The target was the protein component of ribonuclease P from Bacteroidota, part of the enzyme that trims the 5′ ends of precursor tRNAs. Its site combined nonpolar side chains from a helix and a sheet with an adjoining loop and a rim rich in arginine and lysine. The binder was a three-helix protein of 63 residues. All structures and binding outcomes described here were computed, and none was measured.

Target sequence: MVTPRKTFRKHERLTGRDAINALMKEGSAMNDRPLRVVGFLTPAPDGAPARVAFAIPKRHVRSAVDRNRIRRRMREAYRLEKDRWYQALNNAGTRCVWLFIWQSAEIPAYKGVHSKLVRLADRWLRTNLPKG

Starting binder sequence: MPPSNQRIRIAIEAAMAMAEEDGNEEIADALDALAESVKKGKADESEVIEEVFELLDRIEEKQ

Folding the sequences together gives this model.
Amino acid sequence: MVTPRKTFRKHERLTGRDAINALMKEGSAMNDRPLRVVGFLTPAPDGAPARVAFAIPKRHVRSAVDRNRIRRRMREAYRLEKDRWYQALNNAGTRCVWLFIWQSAEIPAYKGVHSKLVRLADRWLRTNLPKG
Amino acid sequence: MPPSNQRIRIAIEAAMAMAEEDGNEEIADALDALAESVKKGKADESEVIEEVFELLDRIEEKQ
């Protein structure tokens, strides 16, 4: 009956031209191979604390099946950990936009995807959120 | 501000992620082809970004 907090909902997805423009011009980037994140803080008052997209460039992973598998693993890791990041954003009184980009031809096990995503998101927040 | 090639890459990758999340593989493939064209040095930033947004507009409502 109760909707699980671990779902990945439509309003959590990156949308809109303005978000893409801001990522291009103002995005703060970090790398932790095989992942890169580009993101920015925004004071937008509505929606989820973060809006996110997961890119798996074809030049790195040719197979659509493999790209879909990697995407699903990143979404699953995000879905399971997002509430913790959302609490940090809410406590800091801000929102963010994230683009996670896969940068390796290797397709690690789910645990490898999960740990790298979590570590990168945690580091991005530690670096970019104001101290509070 | 990042260099032009990085800005272009970010825009295409973000748009491709959005198209694939929406299940629109035709638009995702078009964005990938655009990325290949850019690697060959065939387009300037404003033209590429305009194409990216035109492709994203096709996702929204006309399907």
């Amino acid at each position: 009956m109760v909707t699980p907090r671990k779902t990945f909902r439509k309003h959590e997805r990156l949308t809109g031209r303005d978000a893409i423009n801001a990522l291009m011009k103002e995005g703060s980037a970090m790398n932790d191979r095989p992942l890169r994140v580009v993101g920015f803080l925004t004071p937008a008052p509505d929606g989820a604390p973060a809006r996110v997209a997961f890119a798996i460039p074809k030049r790195h992973v040719r197979s659509a099946v493999d790209r879909n598998r990697i995407r699903r693993r990143m979404r699953e890791a995000y879905r399971l950990e997002k509430d913790r990041w959302y609490q940090a954003l809410n406590n800091a009184g801000t929102r963010c936009v994230w683009l996670f980009i896969w940068q390796s031809a290797e397709i690690p096990a789910y645990k490898g995807v999960h740990s790298k995503l979590v570590r990168l998101a945690d580091r991005w927040l530690r670096t970019n959120l104001p101290k509070g | 501000m990042p260099p032009s090639n990085q800005r272009i890459r970010i825009a295409i990758e973000a748009a491709m992620a959005m198209a694939e999340e929406d299940g629109n593989e035709e638009i995702a493939d078009a964005l990938d082809a655009l990325a290949e064209s850019v690697k060959k040095g065939k387009a300037d930033e404003s033209e590429v970004i305009e194409e990216v947004f035109e492709l994203l507009d096709r996702i929204e409502e006309k399907q």

In the starting model, the binder's first helix laid I10, A11, A14, A17 and M18 against the target's nonpolar surface, which included I20, L23, M24, V38 and A55. The binder's E13, E20, E21, D32 and D57 paired with basic residues on the rim, while F53 in its third helix rested on the target's R17, I20 and N21. Each step was compared with the parent, the best design up to that point.

The first step, M18->I in helix 1, ranked higher. Methionine had lain against the target's L14, T15 and I20, and isoleucine kept L14 and I20 while letting go of T15. A shorter, less flexible side chain may have covered these nonpolar neighbors at a lower cost in mobility. The change entered the parent.

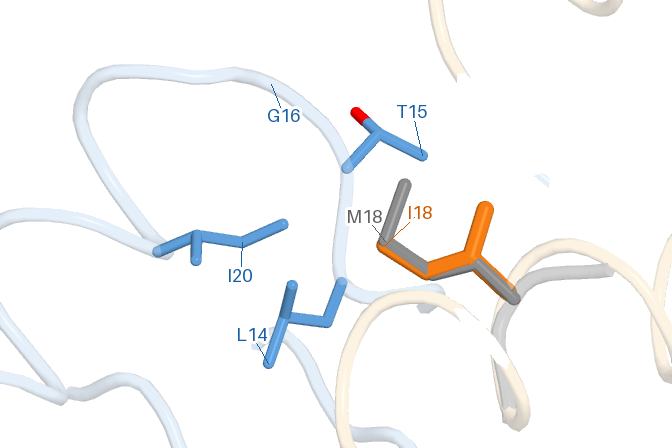
M18->I beside the target's L14, T15, G16 and I20, with the old side chain gray, the new one orange and target residues blue. These views use one predicted model apiece and draw its polar contacts as dashes; the text counts only contacts that most of the models share.

R7->H, I49->D and F53->W together ranked far lower. Tryptophan retained the partners of phenylalanine, but histidine only grazed the target's M24 and aspartate lost it altogether. The binder's I10 also left M24, and its N-terminal M1 and P2 left the target's K25. Uncovering the methionine was a plausible cause, though the three changes could not be separated.

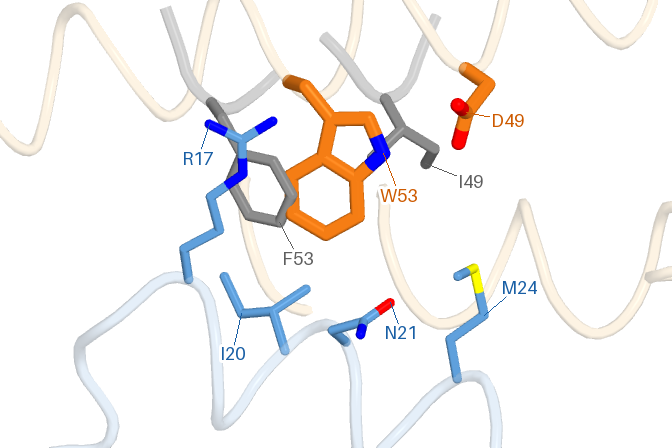
F53->W and I49->D with the target's R17, I20, N21 and M24.

On its own, Q6->R ranked lower. Glutamine in helix 1 had just brushed the target's R36, and arginine put a positive charge beside it, which suggested repulsion. The binder's N-terminus again came off the target's K25.

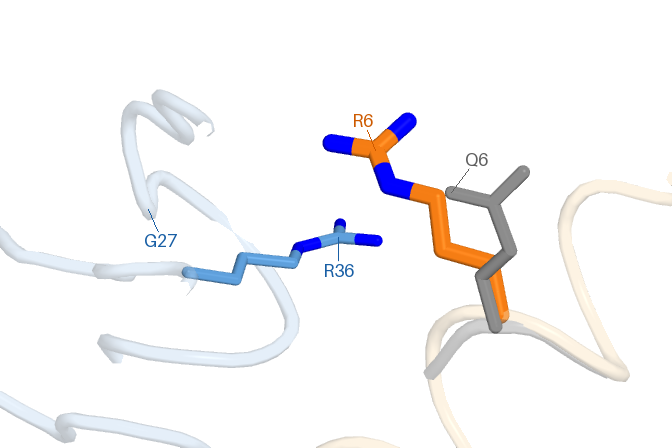
Q6->R near the target's G27 and R36.

With A17->W, E20->S and D32->T, the design ranked far lower and could not be placed on the target with confidence. In the parent, A17 had sat against the target's F54 and A55, E20 had paired with R71, and D32 had touched K58. Tryptophan probably could not fit where a methyl group met the strand, although two acids were removed at the same time.

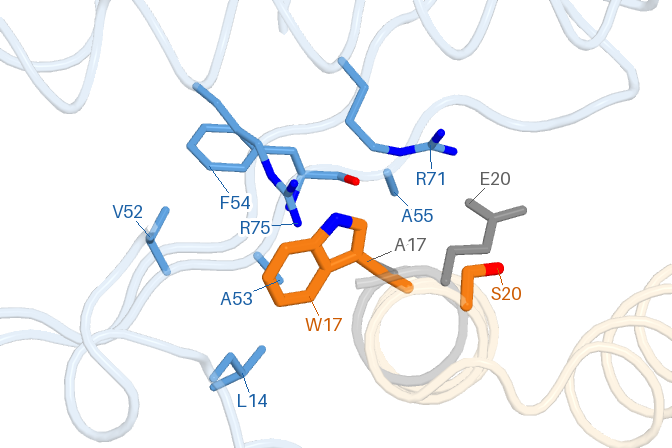
A17->W and E20->S with the target's A53, F54, A55, R71 and R75.

The combination of Q6->L, E13->Q and A17->I also ranked far lower, leaving no reliable model of the complex. It removed the charge that had paired E13 with the target's R59 and again enlarged binder position 17. That shared feature pointed to a shortage of room against the strand, without proving it.

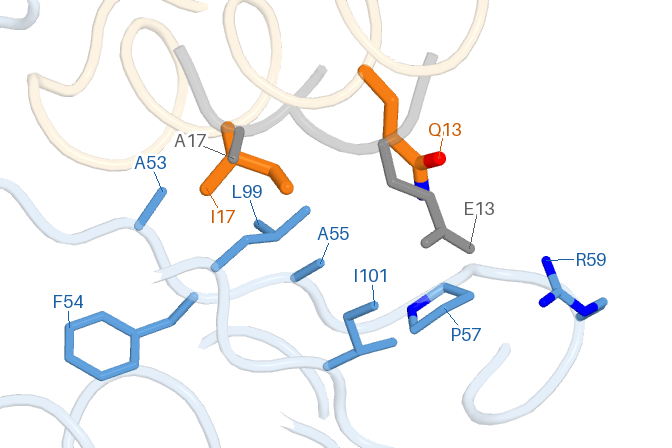
A17->I and E13->Q with the target's F54, A55, P57, R59 and I101.

D32->E, in helix 2, left the ranking about where it was. Either acid lay against the target's K58, so the extra methylene seemed to offer nothing new. The parent was retained.

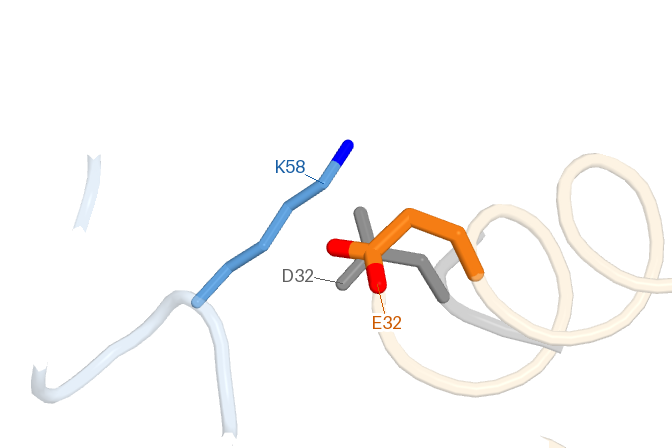
D32->E beside the target's K58.

A step combining E21->A, D29->F and E60->Q ranked lower. E21 had formed salt bridges with the target's R13 and R75, and D29 with K58. Alanine scarcely reached R13, phenylalanine found no lasting partner, and binder position 60 stayed clear of the target throughout. Lost charge pairing along the basic rim was the likeliest explanation.

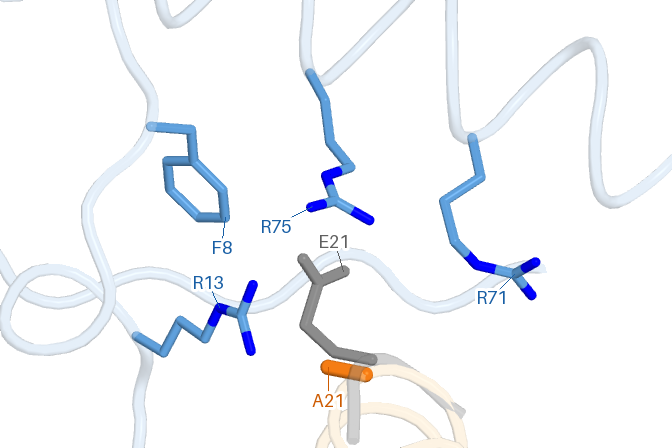
E21->A among the target's F8, R13, R71 and R75.

P2->H, E50->T and F53->Y ranked lower as a group. Tyrosine kept the target's R17 but lost I20 and N21, histidine gave up proline's contact with K25, and neither residue at binder position 50 engaged the target. The binder's I10 also slipped off M24. The added hydroxyl may have displaced the ring from I20, but its effect was not isolated.

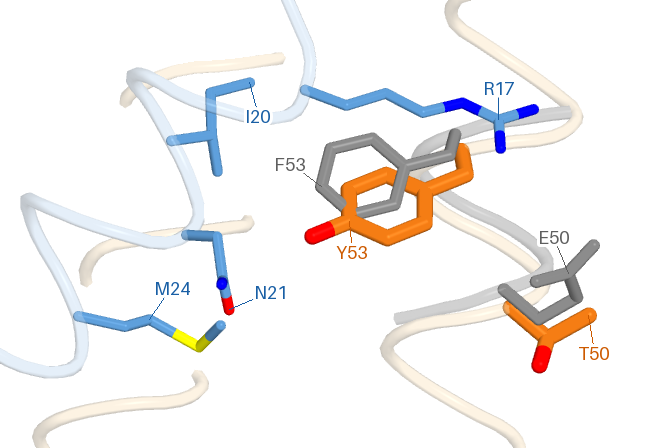
F53->Y and E50->T with the target's R17, I20, N21 and M24.

Despite conserving charge, R7->K ranked lower. Lysine still lay on the target's M24, yet the binder's I10 lost that residue and its N-terminus lost K25. Similar losses had appeared with other changes, so the contacts did not settle why lysine did worse.

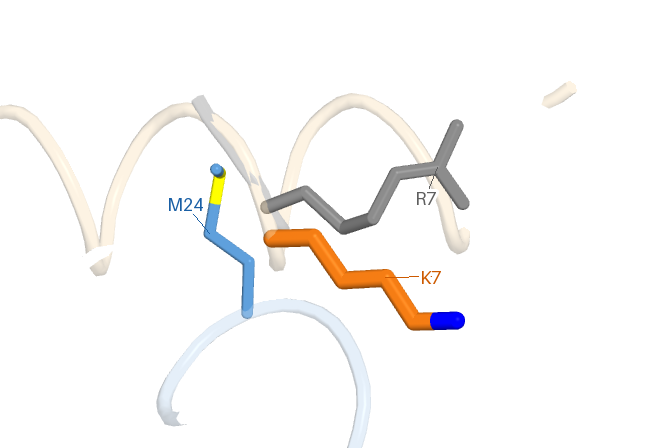
R7->K against the target's M24.

Q6->H, R7->E and E20->G produced a design that ranked about level with the parent and was not kept. Histidine grazed the target's R36 as glutamine had, glutamate took over the contact with M24, and glycine gave up the salt bridge to R71. Neither the positive charge at binder position 7 nor that salt bridge appeared essential, though gains and losses could have cancelled.

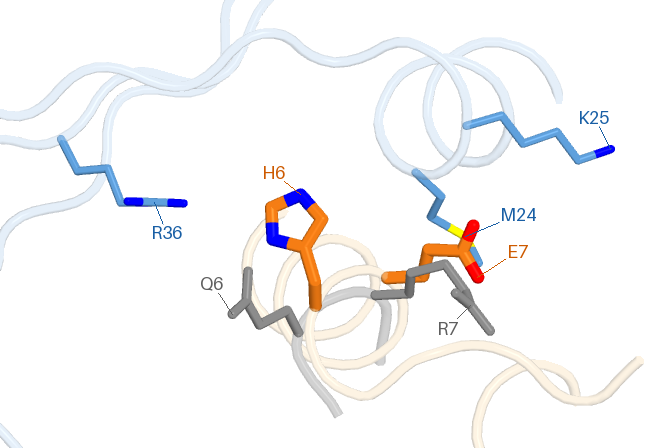
R7->E and Q6->H with the target's M24, K25 and R36.

The ranking also held roughly steady after E13->A. Glutamate had rested on the target's P57 and I101 and paired with R59, whereas alanine made only glancing contact with A55, L99 and I101. The salt bridge may have done little more than repay the cost of holding a charge against nonpolar residues. The parent stayed unchanged.

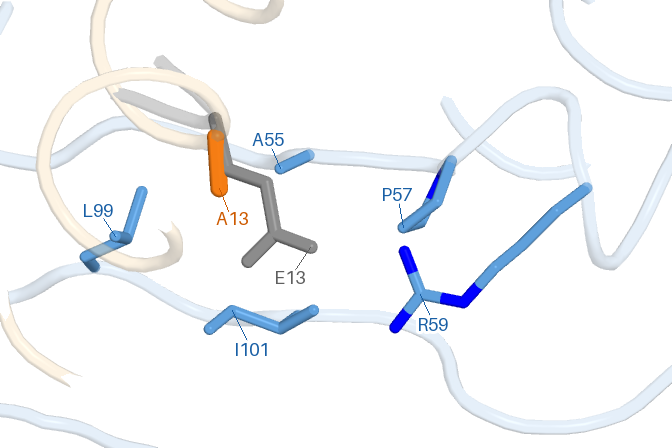
E13->A with the target's A55, P57, R59, L99 and I101.

E20->Q, A35->L and K39->I jointly ranked higher. Glutamine exchanged the salt bridge to the target's R71 for a hydrogen bond to the backbone of I56. In helix 2, two positions that had made no lasting contact now met the target's loop, L35 at P57 and I39 at R59. The binder's M16 also reached P57, D32 bonded to the backbone of K58, and E21 picked up R71, while E13 lost its pairing with R59 and the N-terminus left K25. A closer fit around the loop probably accounted for the gain, and all three changes were carried forward.

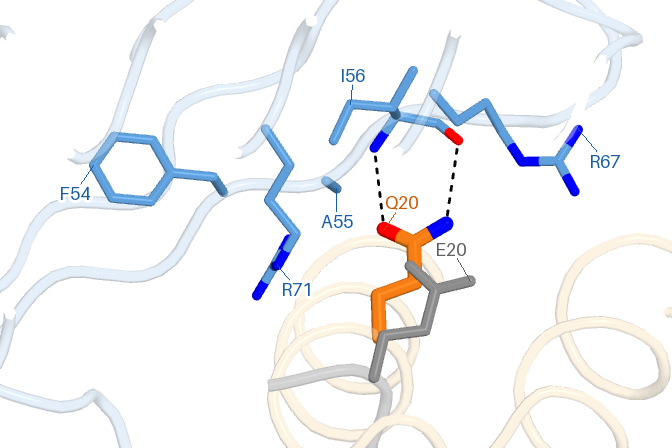
E20->Q with the target's F54, A55, I56, R67 and R71.

Against this new parent, A14->L, D32->N and E36->M ranked lower. Alanine had touched the target's I20, and leucine reached further, to L14, A19, L23 and L99. Meanwhile the binder's I18 lost the target's L14 and its F53 lost N21, as though the helices had been nudged aside. Asparagine moved the backbone hydrogen bond from K58 to R59, and methionine stayed on R59 but could not keep glutamate's salt bridge.

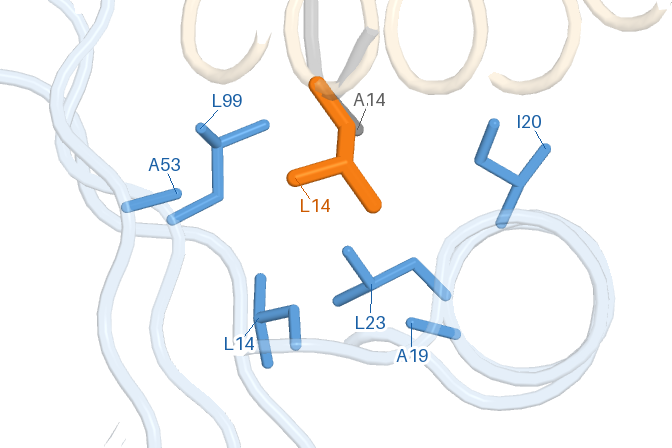
A14->L among the target's L14, A19, I20, L23 and L99.

The design bearing A14->V, L35->H and F53->Q ranked far lower, and the binder shifted on the target. Valine left the target's I20 for L14, A19 and L99, histidine lost P57, and glutamine kept only a trace of the ring's contact with I20. The binder's R7 and A11 slid off M24. Crowding at the center and lost nonpolar contact on the flanks may both have contributed.

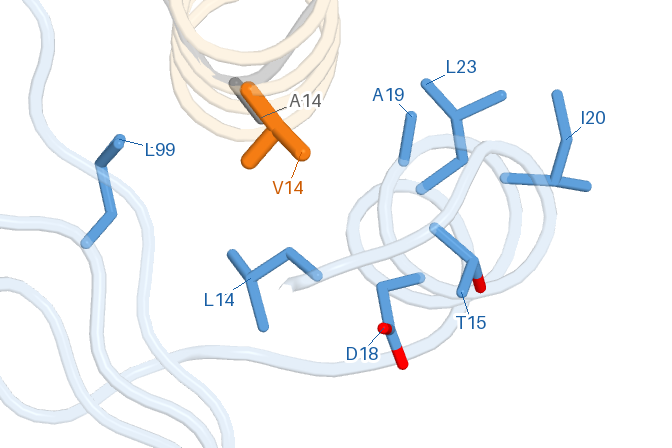
A14->V with the target's L14, A19, I20, L23 and L99.

I10->F, I18->V and E21->Q likewise ranked far lower. Phenylalanine kept the target's V38 but lost L23, valine fell short of L14, and glutamine held none of the salt bridges to R13, R71 and R75. The binder's E36 also lost its pairing with R59. Helix 1 had given up contacts along its length, so no single change could be blamed.

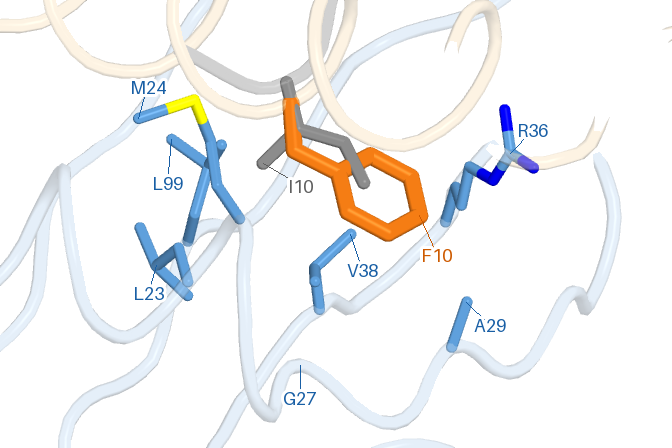
I10->F with the target's L23, M24, R36 and V38.

Q6->F, I8->T and A11->L made little difference to the ranking and were set aside. Binder position 6 stayed off the target, and position 8 skimmed M24 as before. Leucine added the target's I20 to alanine's contact with M24. The binder's I18 moved from L14 to I20 while F53 lost I20, so the packing seemed mainly to have been redistributed.

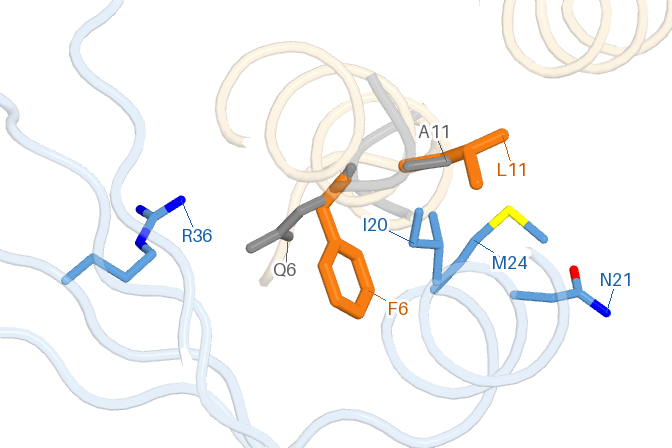
A11->L and Q6->F with the target's I20, N21, M24 and R36.

After A14->Q, Q20->F and L56->F, the design ranked far lower, and its position on the target became uncertain. The binder's A14 and L56 had both rested on the target's I20, and Q20 had bonded to the backbone of I56. Phenylalanine could not supply that hydrogen bond, and the larger residues around I20 may have been too bulky.

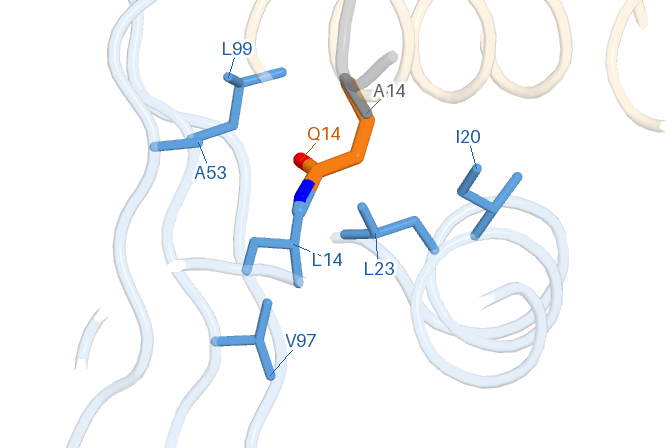
A14->Q among the target's L14, I20, L23, A53 and L99.

Made alone, A14->L ranked lower. Leucine again spread from the target's I20 to L14, A19, L23 and L99, and again the binder's I18 and F53 lost L14 and N21 respectively. This change was therefore enough to reproduce the earlier setback without D32->N or E36->M. Together with the valine and glutamine variants, it suggested that a small residue here let the neighboring side chains seat properly.

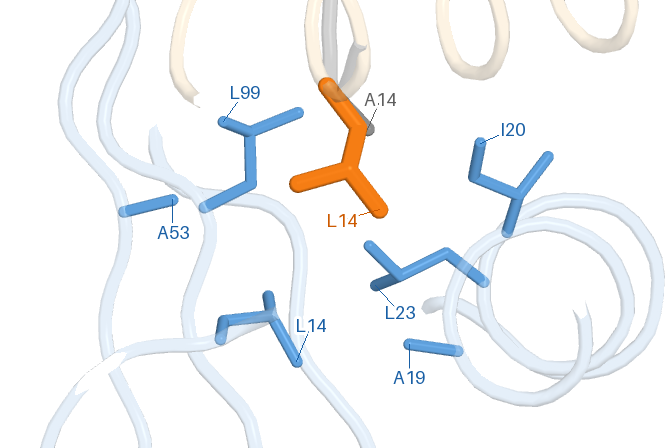
A14->L with the target's L14, A19, I20, L23, A53 and L99.

R7->Q, E13->H and D32->N together ranked higher. Glutamine stayed on the target's M24 and bonded to its backbone, where arginine had bonded to that of K25. Histidine kept glutamate's contact with I101 and added A55, placing a largely neutral ring on the sheet. Asparagine, whose amide can both donate and accept hydrogen bonds, engaged the backbone of R59 as well as K58. Any of these could have helped, and all three were kept.

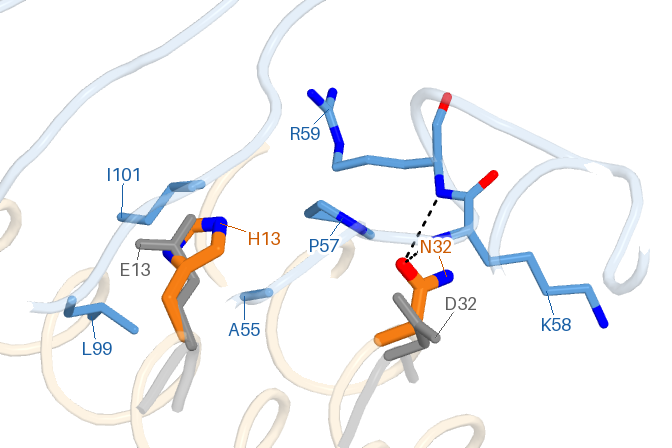
E13->H and D32->N with the target's A55, P57, K58, R59 and I101.

That design was the best overall. It carried R7->Q, E13->H, M18->I, E20->Q, D32->N, A35->L and K39->I, ranked far higher than the start, and had a confidently predicted interface.

Final binder sequence: MPPSNQQIRIAIHAAMAIAQEDGNEEIADALNALLESVIKGKADESEVIEEVFELLDRIEEKQ

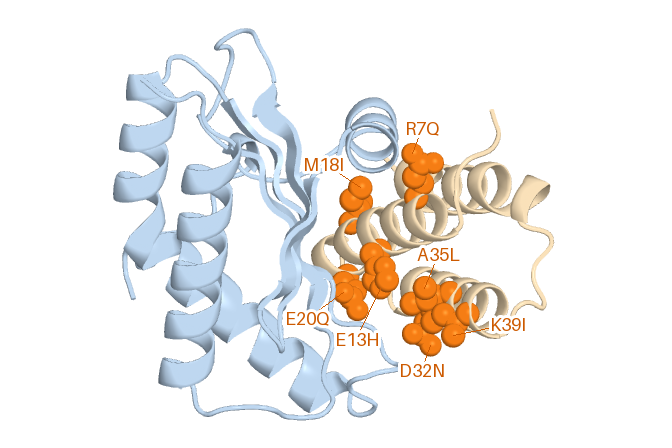
The final complex, with the target pale blue, the binder pale orange and the side chains that differ from the start as orange spheres.

For this target, the predictions favored a closely fitted nonpolar center, with alanine at binder positions 14 and 17 facing the target's I20 and its A53 to A55 strand. Around it, the binder's I10 covered L23 and V38, A11 and I49 covered M24, and F53 covered R17 and I20. Isoleucine outranked methionine at binder position 18, although it held no steady contact in the final model.

Toward the edges, the favored design used the neutral amides Q7, Q20 and N32 to bond to the target's backbone, H13 to cover the sheet, and M16, L35 and I39 to lie along the loop at P57 and R59. Most of these arrived in groups, so their separate worth remained uncertain. The binder's acids E21, E25, D29 and E36 met the target's R75, R67, K58 and R59, whereas its original salt bridges from positions 13 and 20 appeared dispensable. The predictions argued against a positive charge beside the target's R36 and lysine at binder position 7. With less certainty, they disfavored replacing the binder's E21 or F53, and they consistently went against designs that enlarged either central alanine.